Designing a minibinder against a Devosia invasion associated locus B family protein

Target sequence: MSISGAWPAIAQEPAARPESPPPAPWGARCASDARAGALDCVVEQRVVVSNTGQLLTAVTVRIPPDTKAPVMMIQTPFGLHLPAGLKVAVDGTAFATLPLQTCDGGGCYAGDAVGSELLAALKRGVTLTITFQDAQQRDIAVPVSLNGFTAAYDKIQ

Starting binder sequence: DEEEEELEELEEAFEEFAEEAEEMEPTPELAYRLLYALQTSMMVVRRALFRGNFRRARAFRRLAYRFQRLAERYEKKNGGFLPGSFRLFFRR

Co-folded model of the target and the binder:
Amino acid sequence: MSISGAWPAIAQEPAARPESPPPAPWGARCASDARAGALDCVVEQRVVVSNTGQLLTAVTVRIPPDTKAPVMMIQTPFGLHLPAGLKVAVDGTAFATLPLQTCDGGGCYAGDAVGSELLAALKRGVTLTITFQDAQQRDIAVPVSLNGFTAAYDKIQ
Amino acid sequence: DEEEEELEELEEAFEEFAEEAEEMEPTPELAYRLLYALQTSMMVVRRALFRGNFRRARAFRRLAYRFQRLAERYEKKNGGFLPGSFRLFFRR
């Protein structure tokens, strides 16, 4: 039954030496994809608990080279009340509620296309808020600063 | 490309396995194969979401759901050996 198939691997950029740039919320990262020789670039913002470093959310936006249509993936901690999904809002305006679609040891994940209205809000807005529920069904709202989003996004398009 | 072909072959193989597993005797070997297929399908969903291949993400999410249901039948019979992390996102 199992196909001999190592998972297709994403080639990851080696960890950079720690020359800390000023802490910008959004960073563009590229890794070579051995197929086709194209760079696979994403912009990402990670929000962590400051005293422990534990992840609260990570938001990535990628522009697939074949469609040129941006896509977003959101990572959350494990252990959430999954039926609530993830609410995506910018500056108080709701854009989506996304189901969590898979989980692993690093957390749970949702993803969707970034429509033109959401993209415009990400470029012009101040705060992206990702809201989910903990195991007790209490709302946890994680603010993600949009400072620097457009500059980082322009680097990957 | 090579990755897309491999994943198409995997999808077909997992569809066939899911159908066969519904008819197979519940053995520990089948339970191990179901757990492997479930874990593999969940990893493919994550990768497909990252790549923006939402058709593939939906296909493997459906497969993961089928494998979870099948594994739960064997778990119920055999005293519960699935890690709790695998039953979580396909609740009704």

Every structure and outcome here is a computer prediction about the interface, not a laboratory measurement.

1. Q: What does M42W, in helix 2 of the starting binder, do?
A: The predicted effect is strongly negative. M42 rests against target C103 and makes a backbone hydrogen bond to target T102, whereas the mutant has no reliable placement on the target. The rigid indole may be too bulky for a spot that suits flexible methionine. The starting sequence remains the working design, the one to beat.

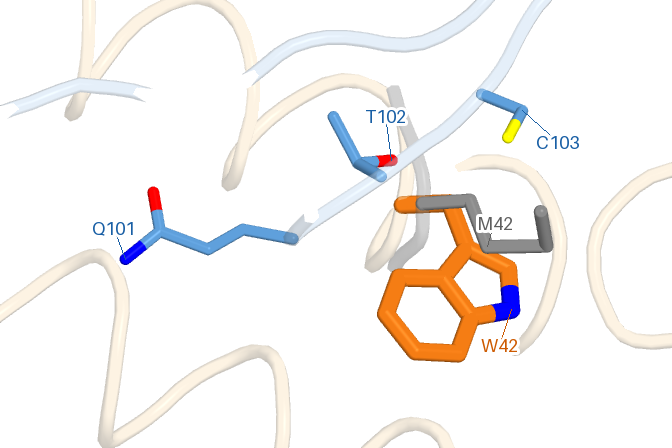
M42W near target Q101, T102 and C103, with the old side chain gray, the new one orange and target residues blue. In every panel, a dashed line is a polar contact in that particular model; a bond that most other predictions lack is treated as absent in the text.

2. Q: How does F50G, in helix 2, fare?
A: This mutant is expected to be a stronger binder and becomes the working design. F50 lies against target V42, R62 and M73, while glycine only grazes the surface. The binder shifts, and its R46 gains packing with target M73 and a hydrogen bond to target Y109, although binder L49 and R51 give up some contacts. Removing the ring may let the helix settle more favorably.

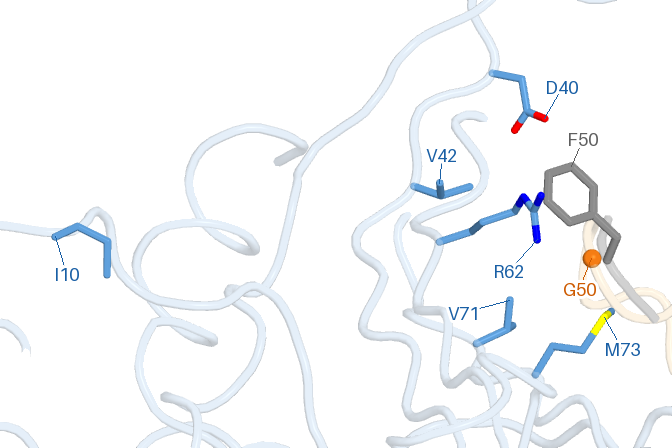
F50G beside target V42, R62, V71 and M73.

3. Q: What happens with R51S in helix 2, F54Y and R61L in helix 3, and L88F in helix 4?
A: The set is strongly disfavored by the calculation and is dropped. In the working design, R51 meets target R35, F54 covers target V71, D112 and A113, R61 touches target Q101, and L88 touches target F78. The mutant cannot be placed with confidence, and no single mutation can be blamed.

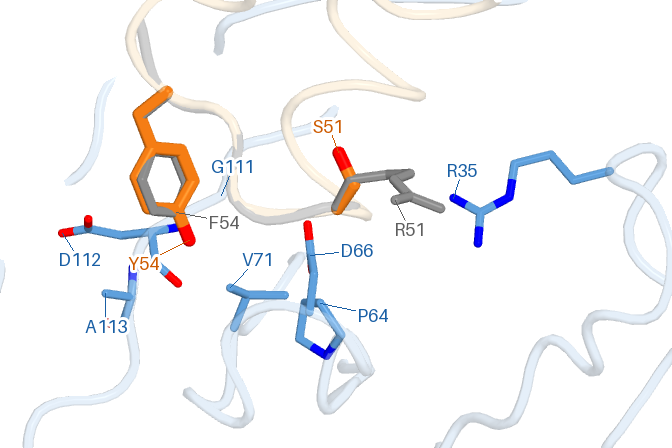
F54Y and R51S, overlaid on the earlier pose, near target R35, P64, V71 and A113.

4. Q: What is the effect of R46W, in helix 2?
A: It is expected to reduce affinity sharply, so arginine stays. R46 forms a salt bridge with target D104, hydrogen bonds to target Y109 and leans on target M73. Tryptophan offers bulk without a positive charge, which may explain why no convincing complex emerges.

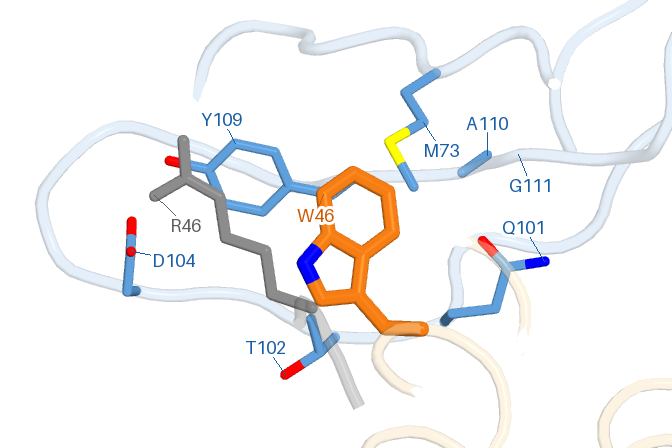
R46W among target M73, D104 and Y109.

5. Q: How do R51E in helix 2 and L88K in helix 4 fare together?
A: The mutant is expected to be a weaker binder and is set aside. Glutamate removes the like-charge pairing of binder R51 with target R35, but also loses their packing and only brushes target P64. K88 loses leucine's contact with target F78. These losses may outweigh new packing between binder M42 and target T102.

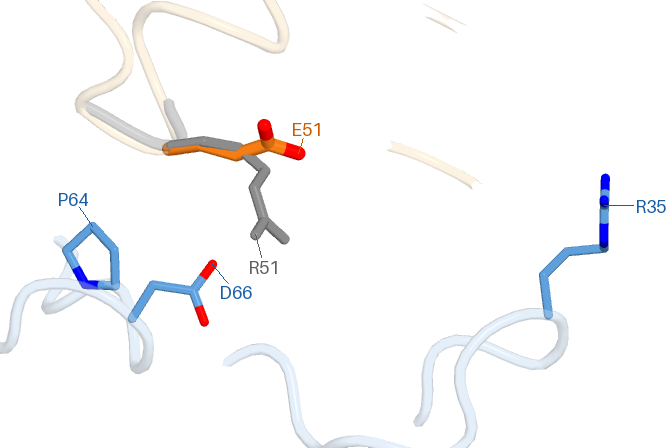
R51E near target R35, P64 and D66.

6. Q: What follows from M42E, V45Q, R46D and L49N, all in helix 2?
A: They are predicted to be severely damaging, and none is kept. The original residues cover target M73, Q101 to D104, Y109 and G111, while the mutant has no dependable pose. Three hydrophobic side chains turn polar, and an acid replaces the partner of target D104. Either change could plausibly undo the interface.

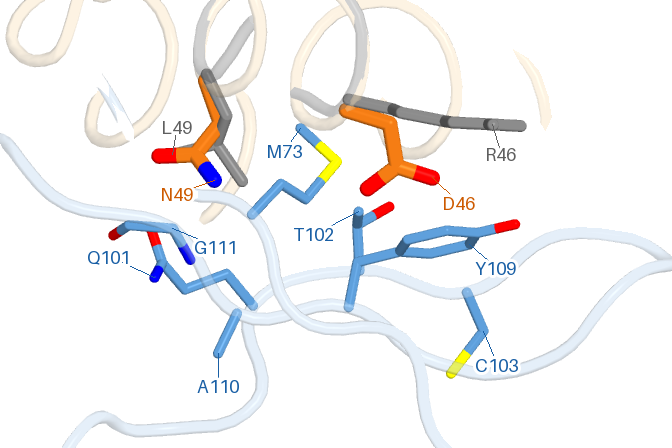
R46D and L49N, overlaid on the earlier pose, near target M73, Q101 and Y109.

7. Q: What does F54K do in helix 3?
A: The predicted effect is large and negative, so F54 stays. Its ring lies across target V71, D112 and A113, and with lysine the binder's placement becomes uncertain. A flexible, charged chain probably cannot replace that broad nonpolar face, even with an acidic target residue nearby.

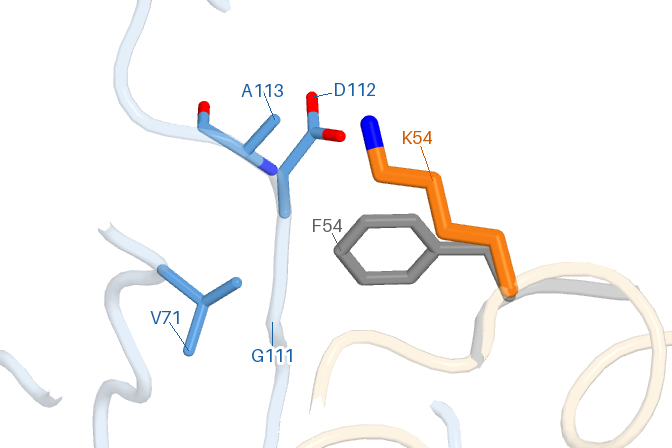
F54K, overlaid on the earlier pose, near target V71, D112 and A113.

8. Q: How does L49E, in helix 2, compare with the working design?
A: It is expected to be a much weaker binder and is discarded. L49 nestles against target M73, Q101 and G111, but the mutant yields no trustworthy complex. Burying a carboxylate here probably strips away its water without supplying a positive partner.

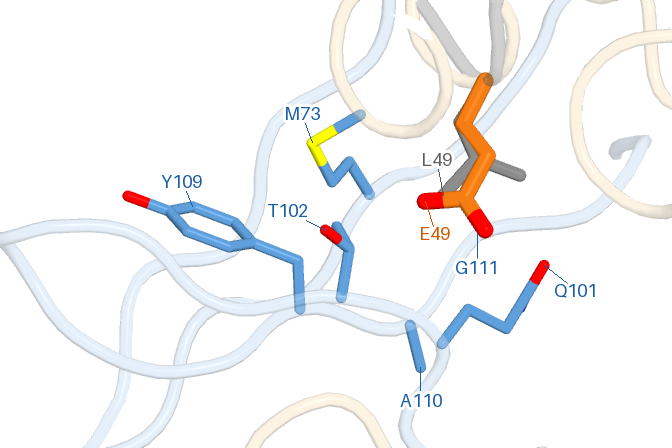
L49E, overlaid on the earlier pose, near target M73, Q101 and G111.

9. Q: What happens when R46K in helix 2 is paired with F89V in helix 4?
A: The pair is expected to enhance affinity, and both enter the working design. K46 keeps arginine's interactions with target M73, D104 and Y109 and adds packing against D104. F89 spans target L100 to C103, whereas valine touches only C103. Lysine may fit its site more neatly, but the two contributions cannot be separated.

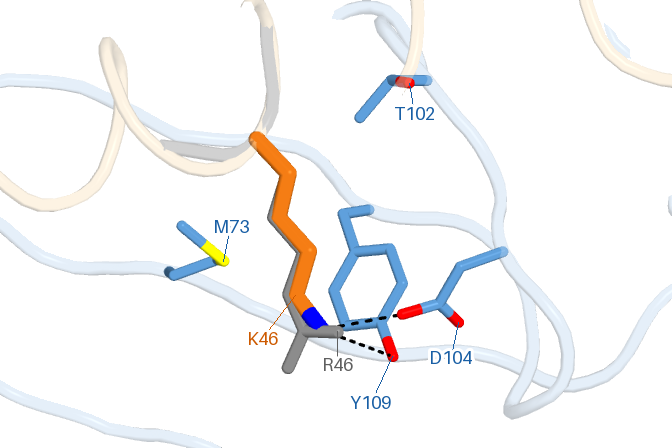
R46K among target M73, T102, D104 and Y109.

10. Q: What about the loop mutations F81E and S85N, with F86G and L88E in helix 4?
A: The combination is favored by the calculation, and all four are carried forward. Binder L88 only skims target F78 and L82, and the other three original residues make no lasting contact. None of the replacements does either, so direct contacts do not explain the gain.

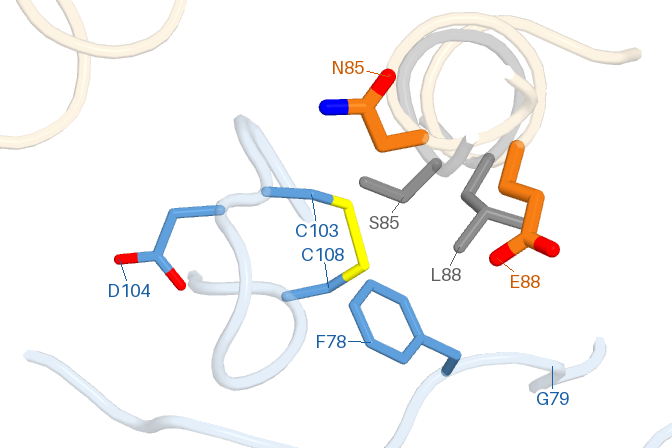
L88E and S85N, shown with target F78, G79, C103 and D104.

11. Q: What does L49N, in helix 2, do on its own?
A: It is predicted to be highly damaging, so leucine is retained. L49 now sits against target Q101 and G111, and asparagine leaves the binder without a credible pose. Since a neutral polar residue fails as glutamate does, the site appears to need leucine's nonpolar packing.

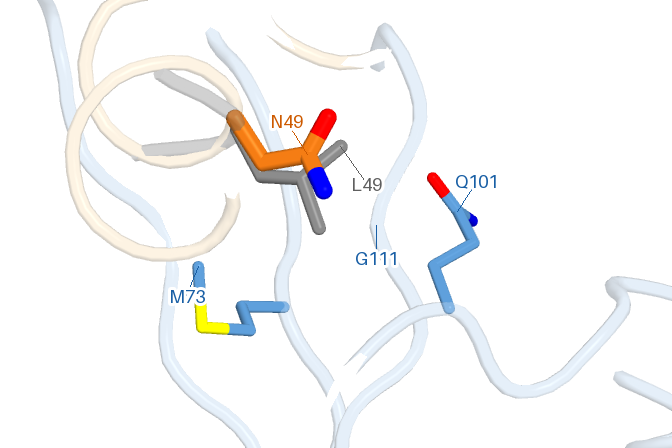
L49N, overlaid on the earlier pose, near target M73, Q101 and G111.

12. Q: How do V45T, K46R and G50F in helix 2 fare with V89I in helix 4?
A: They are expected to reduce affinity greatly and are not adopted. T45 keeps valine's contacts, and neither residue at binder position 89 steadily touches the target. F50 regains target V42, R62 and M73, but binder position 46 loses its packing with target M73 and its hydrogen bond to target Y109. A salt bridge from binder R47 to target D33 also goes. This largely reverses mutant 2 and casts suspicion on the ring, though it is not isolated here.

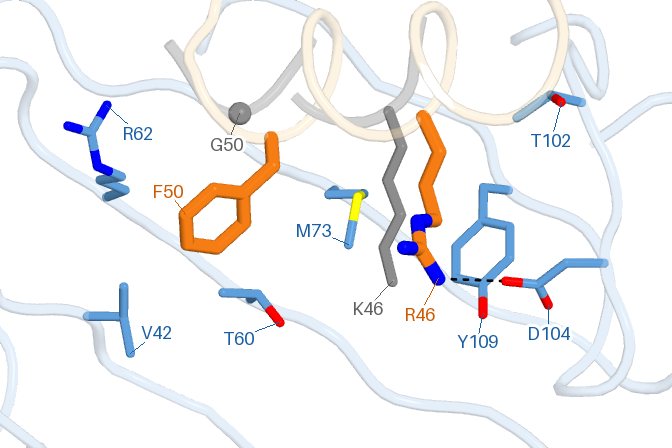
K46R and G50F near target V42, R62, M73, D104 and Y109.

13. Q: What comes of F54D in helix 3 with N85Y in the loop before helix 4?
A: The calculation strongly disfavors the pair, and the working design stands. F54 covers target V71, D112 and A113, N85 has no regular partner, and the mutant's pose is unresolved. Given F54K, losing the ring is the likelier cause, perhaps compounded by repulsion from target D112.

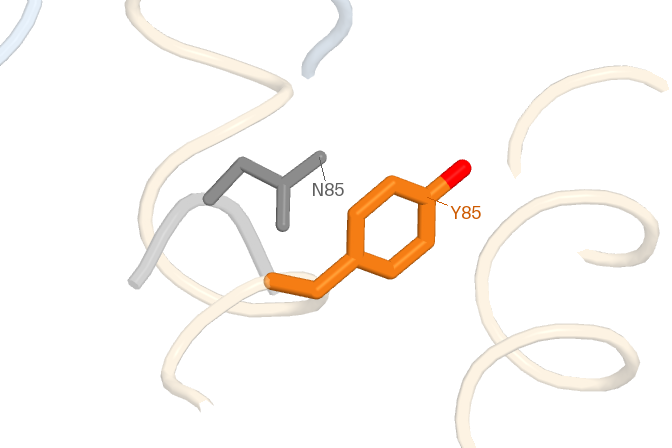
N85Y, overlaid on the earlier pose, with no target residue close enough to draw.

14. Q: What is the effect of P28D and V45T, both in helix 2?
A: They are predicted to be tolerated, with about no change, and are not carried forward. Binder position 28 makes no stable contact either way. Threonine, similar in shape to valine, keeps target T102 but loses Q101. Binder K46 picks up target T102, while binder R47 loses its bridge to target D33, so gains and losses may cancel.

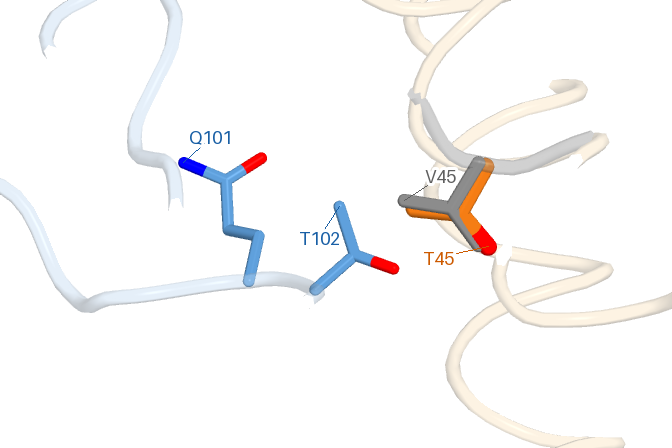
V45T beside target Q101 and T102.

15. Q: What happens when K46R, N85S, E88L and V89F restore starting residues in helix 2, the loop and helix 4?
A: The predicted effect is negative, and the working design is unchanged. R46 has the same partners as lysine, and the other three positions have no persistent ones before or after. Binder L49 gains target M73, and binder R47 loses target D33. Mutant 14 loses that bridge without a net penalty, so the contacts offer no clear explanation.

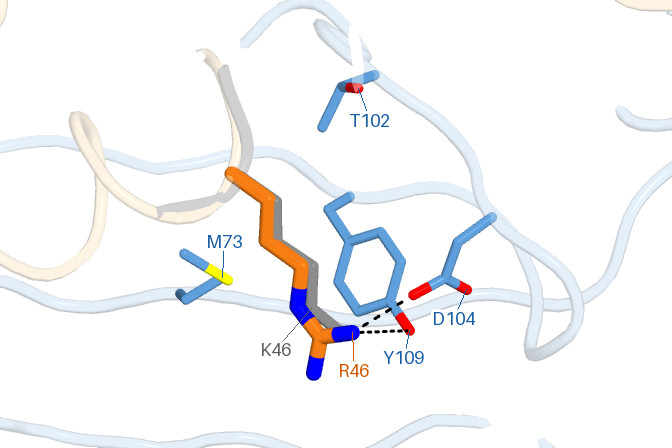
K46R beside target M73, T102, D104 and Y109.

16. Q: How does a mutant with E6M in helix 1, K46R in helix 2, R61M in helix 3 and N85D in the loop fare?
A: It is expected to be a far weaker binder and is rejected. Beforehand, E6 grazes target R35, K46 pairs with target D104, R61 rests on target Q101, and N85 has no steady partner. Afterward, no pose is reliable. Arginine at binder position 46 docks in other designs, so it is unlikely to be the sole cause.

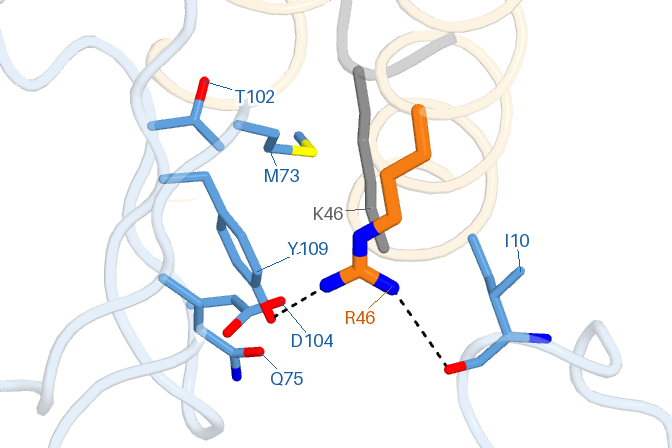
K46R with target M73, Q75, D104 and Y109.

17. Q: What do R51V in helix 2 and F54I in helix 3 do together?
A: Their predicted effect is strongly negative, and neither is kept. Binder position 51 only brushes the target either way, while I54 holds target V71 and D112 but misses A113. The binder shifts and gains some packing, but its M42, K46 and R47 lose contacts with target C103, M73 and D33, respectively. Branched isoleucine may be a poor substitute for a flat ring, although R51V could contribute.

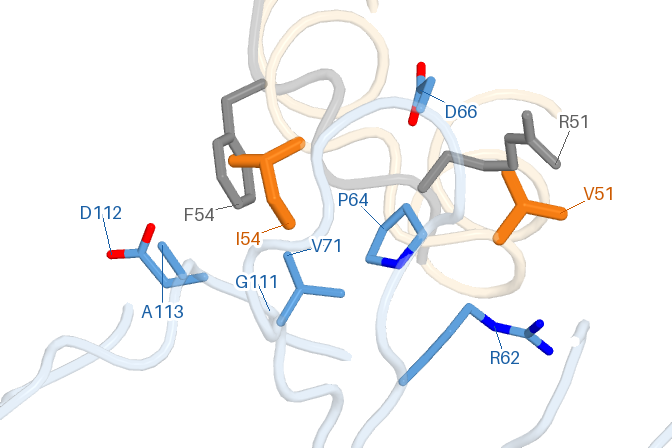
F54I and R51V near target R62, P64, V71, D112 and A113.

18. Q: What results from K46T in helix 2 with V89A in helix 4?
A: The pair is heavily disfavored by the calculation and is dropped. K46 engages target M73, D104 and Y109, V89 has no consistent contact, and the mutant cannot be docked with confidence. Short, uncharged threonine probably cannot replace lysine's salt bridge, though its effect is not isolated.

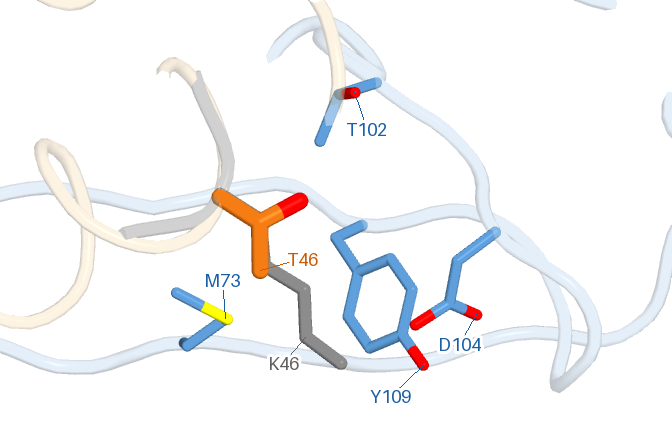
K46T, overlaid on the earlier pose, near target M73, D104 and Y109.

The best design overall is mutant 10, which carries R46K, F50G, F81E, S85N, F86G, L88E and F89V. It is expected to be a much stronger binder than the starting design, and its interface is predicted with confidence.

Final binder sequence: DEEEEELEELEEAFEEFAEEAEEMEPTPELAYRLLYALQTSMMVVKRALGRGNFRRARAFRRLAYRFQRLAERYEKKNGGELPGNGREVFRR

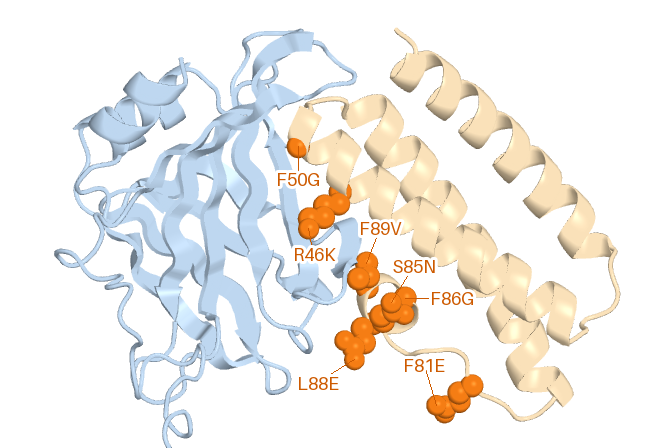
The final complex, with the target pale blue, the binder pale orange and side chains that differ from the start as orange spheres.

The predictions favor a binder that lays helix 2 across the target's strands, with support from helix 3. They call for a long, positive side chain at binder position 46 to meet target D104 and Y109, with lysine in the best design. Around it they favor nonpolar packing: M42 on target C103, L49 on target Q101 and G111, and the F54 ring on target V71, D112 and A113. Binder position 45 accepts a small branched residue, valine or threonine, and position 50 does better with glycine than phenylalanine. Binder R47 and R61 add contacts with target D33 and Q101, respectively, though neither is tested alone.

The predictions argue against tryptophan at binder position 42 or 46, polar or acidic residues at 49, a bulky ring at 50, and a charge in place of the ring at 54.